Client: Which surface of the target, a ThiS family protein from Chloroflexota, does this minibinder cover?

The target sequence: MKVTVELTGAARAHAGVKTLSLDLPDTATYRDIVRELAKHFPQLVGWLIAPDGESFLSSNMLVINGDLATPVMVLDENPADGEHLILMSVITGG

The starting binder: SNFTDDEVKDIVKDIMYLFKVLGKKPDPKSKEAAKQQLRFLKGLIEDVEEAEKNGIFKKAEEILGIDEKELKRIAKETKKKARKLVKELEKALQ

The predicted pose of the binder on its target:
Amino acid sequence: MKVTVELTGAARAHAGVKTLSLDLPDTATYRDIVRELAKHFPQLVGWLIAPDGESFLSSNMLVINGDLATPVMVLDENPADGEHLILMSVITGG
Amino acid sequence: SNFTDDEVKDIVKDIMYLFKVLGKKPDPKSKEAAKQQLRFLKGLIEDVEEAEKNGIFKKAEEILGIDEKELKRIAKETKKKARKLVKELEKALQ
């Protein structure tokens, strides 16, 4: 399946890109997306992404199909093929 | 703090998007989810206030042509929506 992750706020600033396109197994979960983000942007691990690389730290939200989603509630769910996921992080990085 | 034109555009985009999506009543399935939503919403309120303090809306008018008064109105309403959700989540956590 293909998923596009749009980065916002401090995540965008530190990653240096606005979007990341992922090609994932059809059985992939949002947790697999977190693992991919940790691999592509190790500089986010420990402040945006949890130290184990398996979840987001608690100040971050996802937007899934135009709705805010709390990561802890959805990480083990499956994204849809072609999904556009937005990571809403700290708006101003200072 | 100096913000680049791209950073100003991204910050304004994020605020306007959050204004659009912050209408849904919270329905956390757990205390953990409610706490995550709370931390995000409180951080959002602080970030919007900081953006206004740093002249982001004035710069956005100069760069994007969007009326500064309208951006301030959107920011005020976004904070109002977030504060309402904070109160609801705090009640759920009690």

Consultant: A largely hydrophobic patch of strands, with neighbouring loops and the C-terminal tail. All structures and outcomes here are computed rather than measured. Each mutant is built on and compared with the baseline, the best design so far.

Client: True or false: with isoleucine in place of Val21 and aspartate in place of Arg39, the binder binds less well than the start.

Consultant: False; predicted binding is far better, and this becomes the baseline. The start has no reliable docked position. Now Ile21, in the first helix, rests against target Val63 and Leu68, while Asp39, in the second, hydrogen-bonds to target Ser58. Neither mutation can take sole credit.

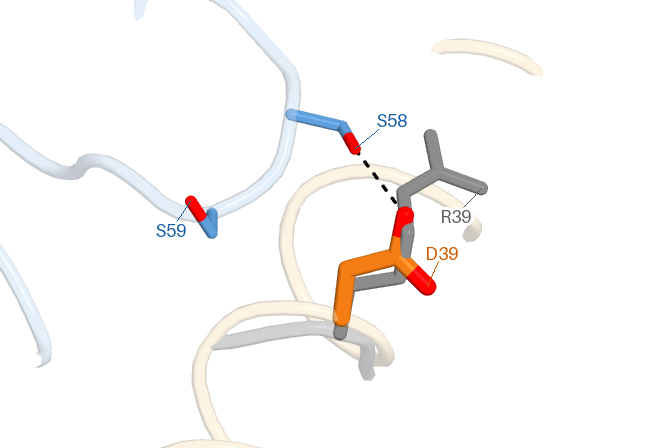
Aspartate in place of Arg39 near target Ser58 and Ser59, with the old side chain gray, the new orange and target residues blue. These views use one predicted model apiece and draw its polar contacts as dashes; the text counts only contacts that most of the models share.

Client: With tyrosine in place of Asp14 and valine in place of Gly43, how does the binder compare?

Consultant: It is predicted to bind far worse. In the first helix, position 14 trades target Thr8 for Met88 and Ile91. In the second, valine meets target Ser59 and Val90, where glycine only grazes the tail. Binder Ile21 loses target Val63, so the added bulk may shift the binder.

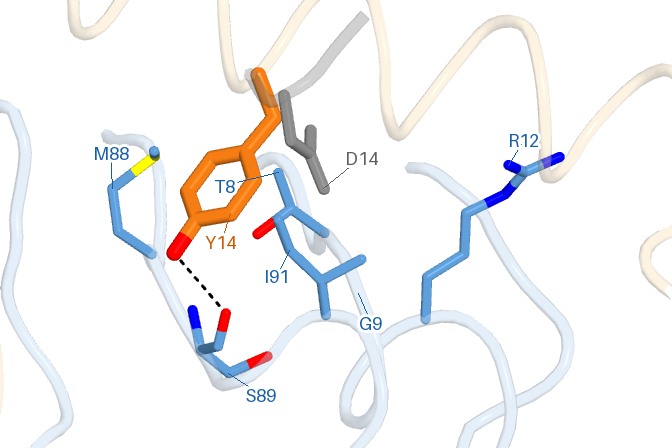
Tyrosine in place of Asp14, near target Thr8, Met88 and Ile91.

Client: Should I prioritize proline in place of Gly23?

Consultant: Yes; predicted binding rises, and proline joins the baseline. Glycine makes no lasting contact from this loop, and proline merely brushes target Leu68. Its ring may help by stiffening the loop.

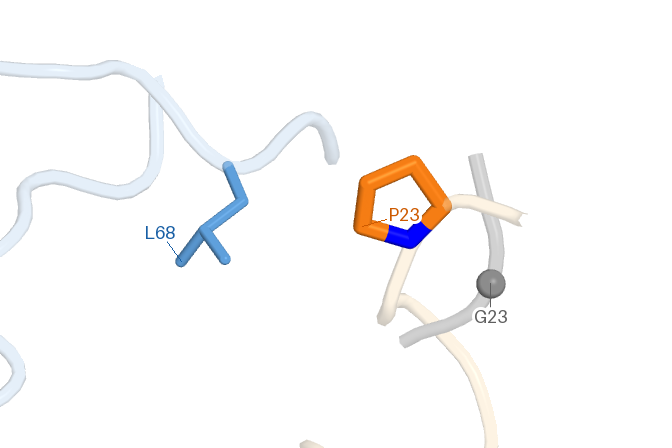
Proline in place of Gly23, near target Leu68.

Client: Do tryptophan in place of Asp14 and alanine in place of Gly43 leave binding intact?

Consultant: No, they impair modelled binding. Position 14 keeps target Met88 but swaps Thr8 for Ile91, and alanine sits more firmly on target Val90 than glycine does. Enlarging both residues again costs something, though either could be responsible.

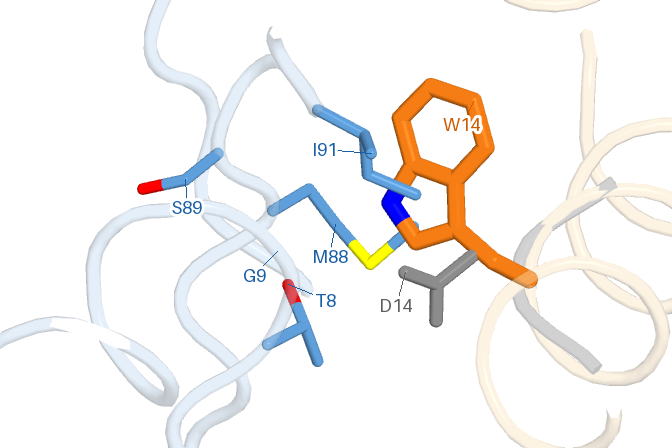
Tryptophan in place of Asp14, near target Thr8, Met88 and Ile91.

Client: Should phenylalanine in place of both Gln36 and Glu50 go into affinity maturation?

Consultant: No; this second-helix pair is expected to undermine binding. Gln36 hydrogen-bonds to the backbone of target Phe56 and Val72, whereas phenylalanine fills that site without the bonds. Position 50 goes from skimming target Gly94 to lying against Thr92. The lost bonds plausibly outweigh the added packing.

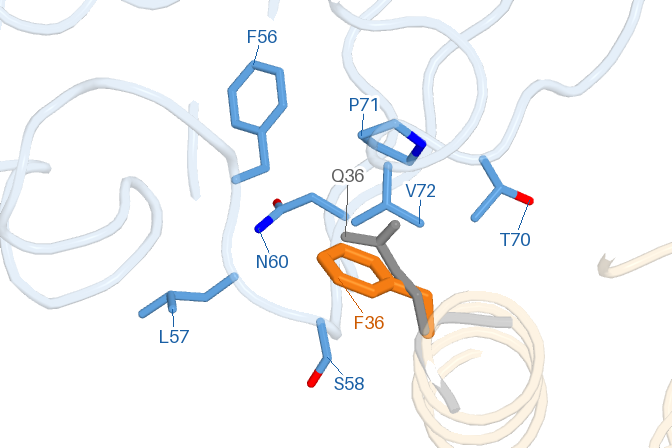
Phenylalanine in place of Gln36, near target Phe56, Ser58 and Val72.

Client: If the binder carried isoleucine in place of Asp47, would binding get stronger?

Consultant: No, predicted binding stays about the same, so the baseline keeps aspartate. This second-helix position gives up a hydrogen bond to the backbone of target Ile91 and settles against Val90 and Thr92, apparently an even trade.

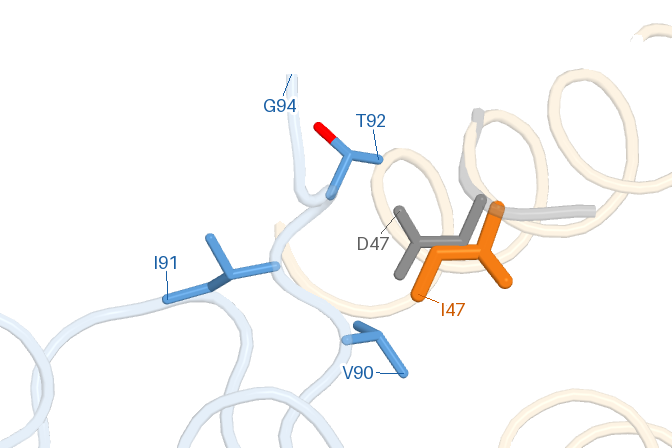
Isoleucine in place of Asp47, near target Val90, Ile91 and Thr92.

Client: True or false: with proline in place of Glu32, the binder no longer matches the baseline.

Consultant: False; it is modelled to bind about as well, though proline is not carried forward. Contact between this second-helix position and target Val72 becomes marginal, suggesting that it matters little.

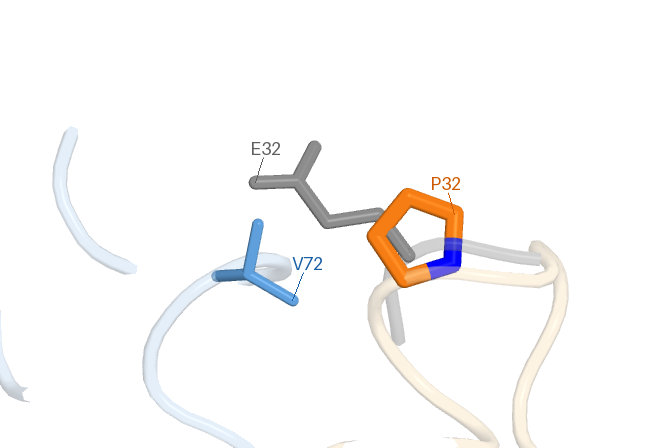
Proline in place of Glu32, near target Val72.

Client: With leucine in place of Pro23, how does the binder compare?

Consultant: Its computed binding is far worse. The faint contact with target Leu68 disappears, although binder Lys24 gains a salt bridge to target Asp67. Since proline beats both glycine and leucine, backbone restraint probably counts for more than hydrophobicity here.

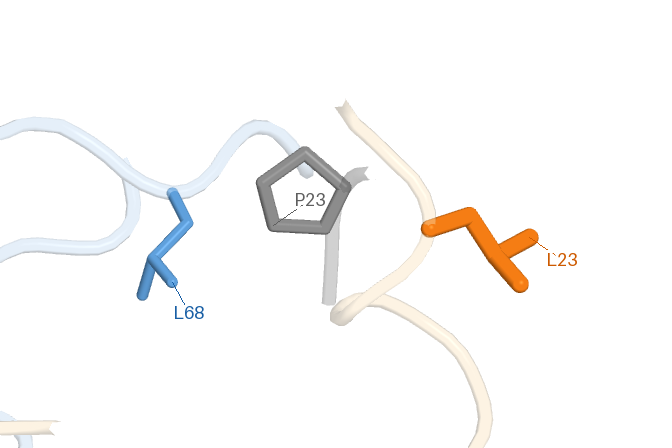
Leucine in place of Pro23, near target Leu68.

Client: Should I prioritize isoleucine in place of Leu22 with glutamate in place of Gln36?

Consultant: No; predicted binding falls. Either loop residue at 22 only grazes target Leu68. Glutamate keeps the hydrogen bond to the backbone of target Val72 but loses the one to Phe56, perhaps because it lacks glutamine's amide donor. The two effects cannot be separated.

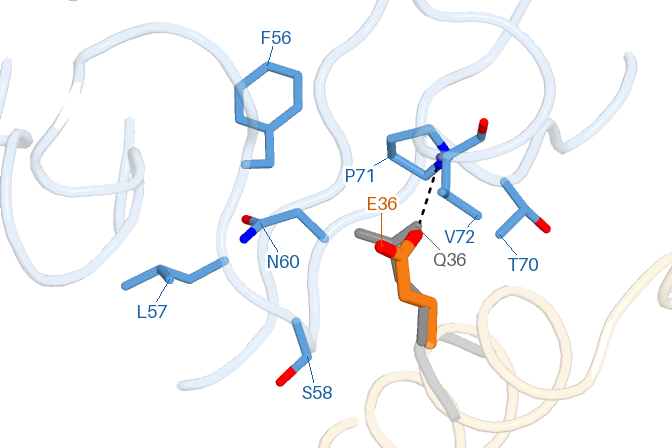
Glutamate in place of Gln36, near target Phe56, Thr70 and Val72.

Client: Does phenylalanine in place of Glu32 leave binding intact?

Consultant: No, it impairs predicted binding. The ring hardly reaches target Val72, which glutamate leans on. Proline loosens that same contact harmlessly, so the contacts do not explain this decline.

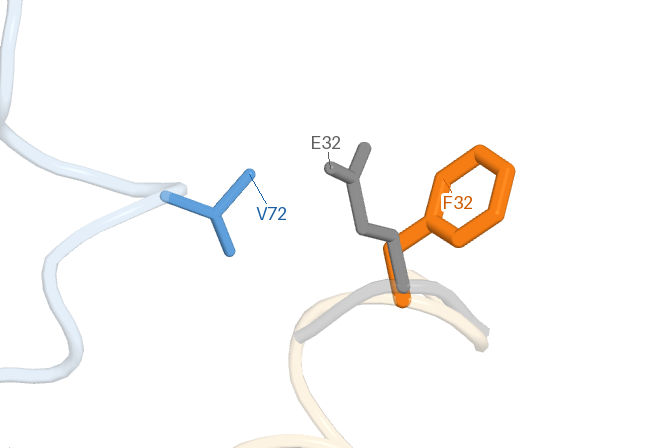
Phenylalanine in place of Glu32, near target Val72.

Client: Should threonine in place of Ala33 go into affinity maturation?

Consultant: No; it is expected to undermine binding severely. Alanine, in the second helix, fits against target Met73. Threonine also reaches target Thr70 and Val72, but binder Glu32 loses its contact with that valine, and binder Gln36 its hydrogen bond to it. The branched side chain seems to crowd a tight spot.

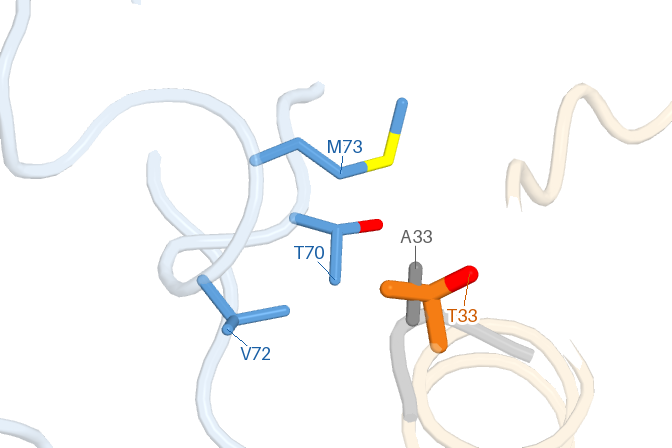
Threonine in place of Ala33, near target Thr70, Val72 and Met73.

Client: If the binder carried tyrosine in place of Ile21, would binding get stronger?

Consultant: Yes, it is predicted to strengthen, and tyrosine enters the baseline. The ring keeps target Val63, leaves Leu68 and reaches Gly66 and Ile86. Nearby, binder Tyr17 exchanges target Val63 for Thr8 and a hydrogen bond to Glu6. Together the rings may cover the strands better.

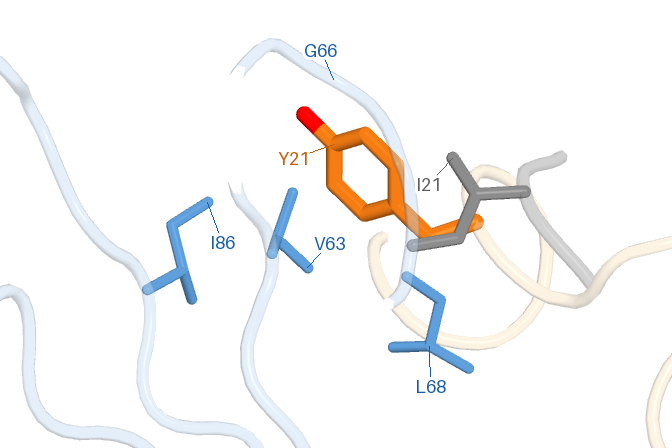
Tyrosine in place of Ile21, near target Val63, Gly66, Leu68 and Ile86.

Client: True or false: with aspartate in place of Tyr21, the binder no longer matches the baseline.

Consultant: True; modelled binding is far weaker. The ring's contacts vanish, and a negative charge lands near target Asp67, probably repelling it. Binder Asp10 and Asp14 also lose salt bridges to target Lys18 and Arg12, respectively.

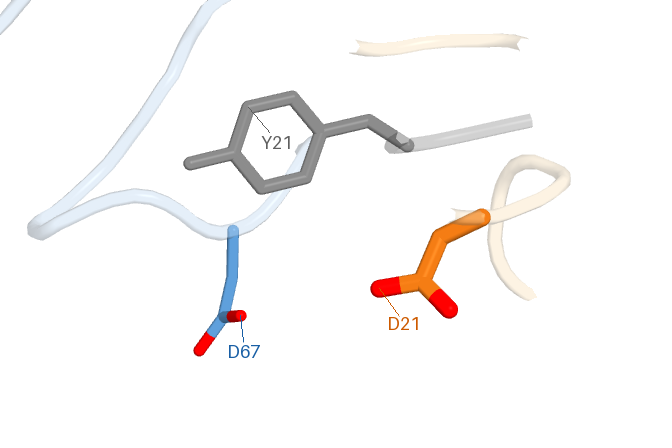
Aspartate in place of Tyr21 near target Asp67, with the old binder overlaid on the new pose.

Client: With asparagine in place of Asp14 and tyrosine in place of Gln36, how does the binder compare?

Consultant: It is predicted to bind far worse. Position 14 loses its salt bridge to target Arg12 and its bond to the Gly9 backbone, bonding instead to Thr8 and Ser89. Position 36 bonds to the target backbone at Leu57 and Asn60 rather than Val72. New hydrogen bonds apparently do not make up for the original ones.

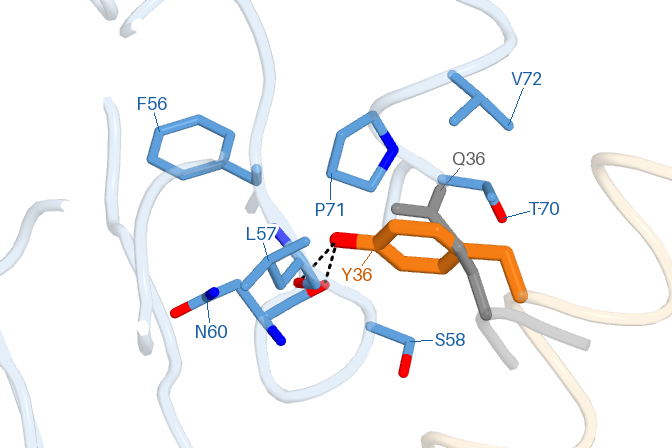
Tyrosine in place of Gln36, near target Leu57, Asn60 and Val72.

Client: Should I prioritize tryptophan in place of Tyr17 with methionine in place of Gln36?

Consultant: No; predicted binding falls sharply. In the baseline, Tyr17 hydrogen-bonds to target Glu6 and covers Thr8, Ile86 and Met88, while Gln36 bonds to the target backbone. The mutations remove that hydroxyl and amide, but the mutant cannot be placed reliably, so the cause is uncertain.

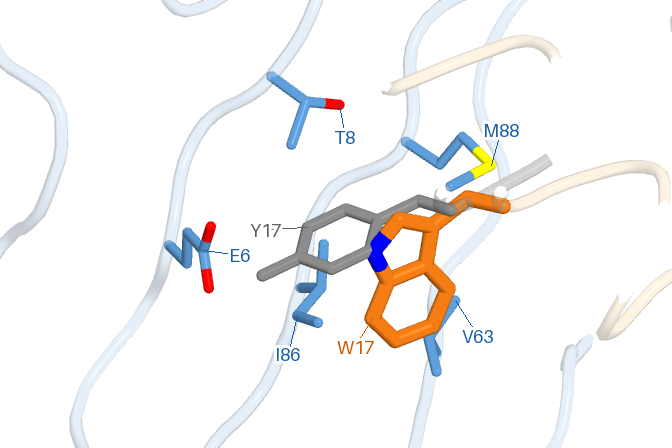
Tryptophan in place of Tyr17, near target Glu6, Thr8, Ile86 and Met88.

Client: Do asparagine in place of Asp10 and valine in place of Tyr21 leave binding intact?

Consultant: No, they greatly impair computed binding. In the first helix, Asp10 forms salt bridges with target Arg12 and Lys18, whereas neutral asparagine hydrogen-bonds only to Arg12. Valine touches target Leu68 instead of Val63, Gly66 and Ile86. Lost charge and lost reach could both contribute.

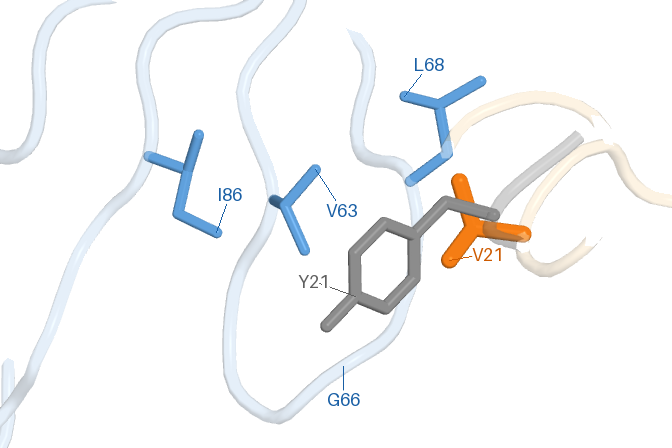
Valine in place of Tyr21, near target Val63, Gly66, Leu68 and Ile86.

Client: Should leucine in place of Asp47 go into affinity maturation?

Consultant: No; it is expected to weaken binding greatly. Leucine lies against target Val90 and Thr92 but forfeits aspartate's hydrogen bonds to Ile91 and Thr92, and distant salt bridges to target Arg12 and Lys18 go too. Isoleucine is tolerated on an earlier baseline where aspartate is less extensively bonded, so context or side-chain shape may explain the difference.

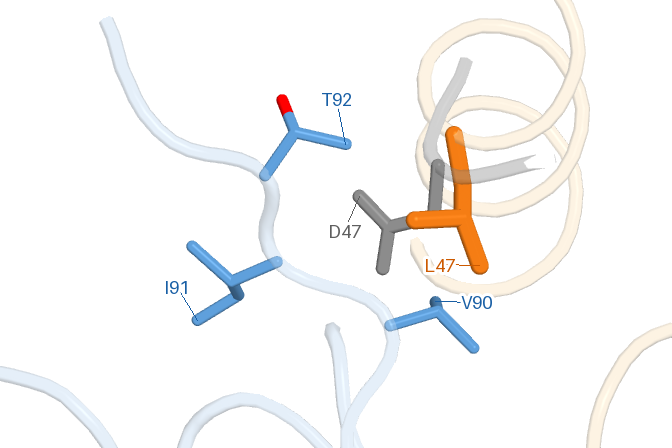
Leucine in place of Asp47, near target Val90, Ile91 and Thr92.

Client: Which design ranks best overall?

Consultant: The one with tyrosine in place of Val21, proline in place of Gly23 and aspartate in place of Arg39. Its interface is confidently modelled, and its predicted binding is far better than the start's.

Its sequence: SNFTDDEVKDIVKDIMYLFKYLPKKPDPKSKEAAKQQLDFLKGLIEDVEEAEKNGIFKKAEEILGIDEKELKRIAKETKKKARKLVKELEKALQ

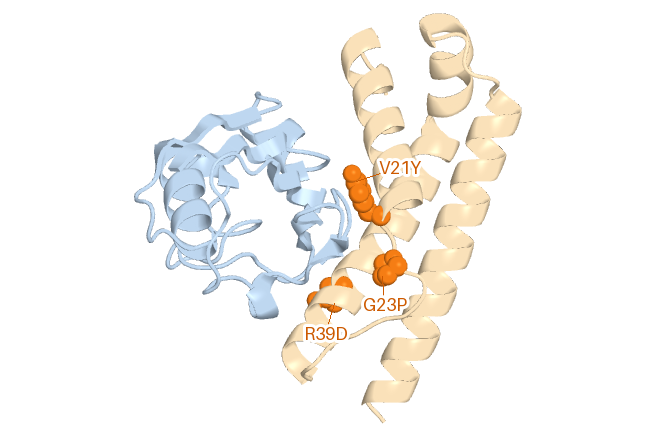
The final complex, with the target pale blue, the binder pale orange and side chains that differ from the start as orange spheres.

Client: What does this target want from a binder?

Consultant: On the binder's first helix, the predictions favor tyrosines at 17 and 21 over the target's strands, and aspartates at 10 and 14 facing its basic patch of Arg12 and Lys18. Proline suits loop position 23.

On the second helix, they favor a small alanine at 33 against target Met73, glutamine at 36 bonding to the target backbone, aspartate at 39 for target Ser58, and glycine at 43 and aspartate at 47 along the tail. Binder Phe40, never varied, sits over target Met61, Met88 and Val90. The preferences at 10, 14, 17, 36, 39 and 43 rest on paired mutations, so they are less certain.

The predictions argue against a negative charge at 21, leucine at 23 or 47, phenylalanine at 32, added bulk at 33, and enlarging 14 and 43 together.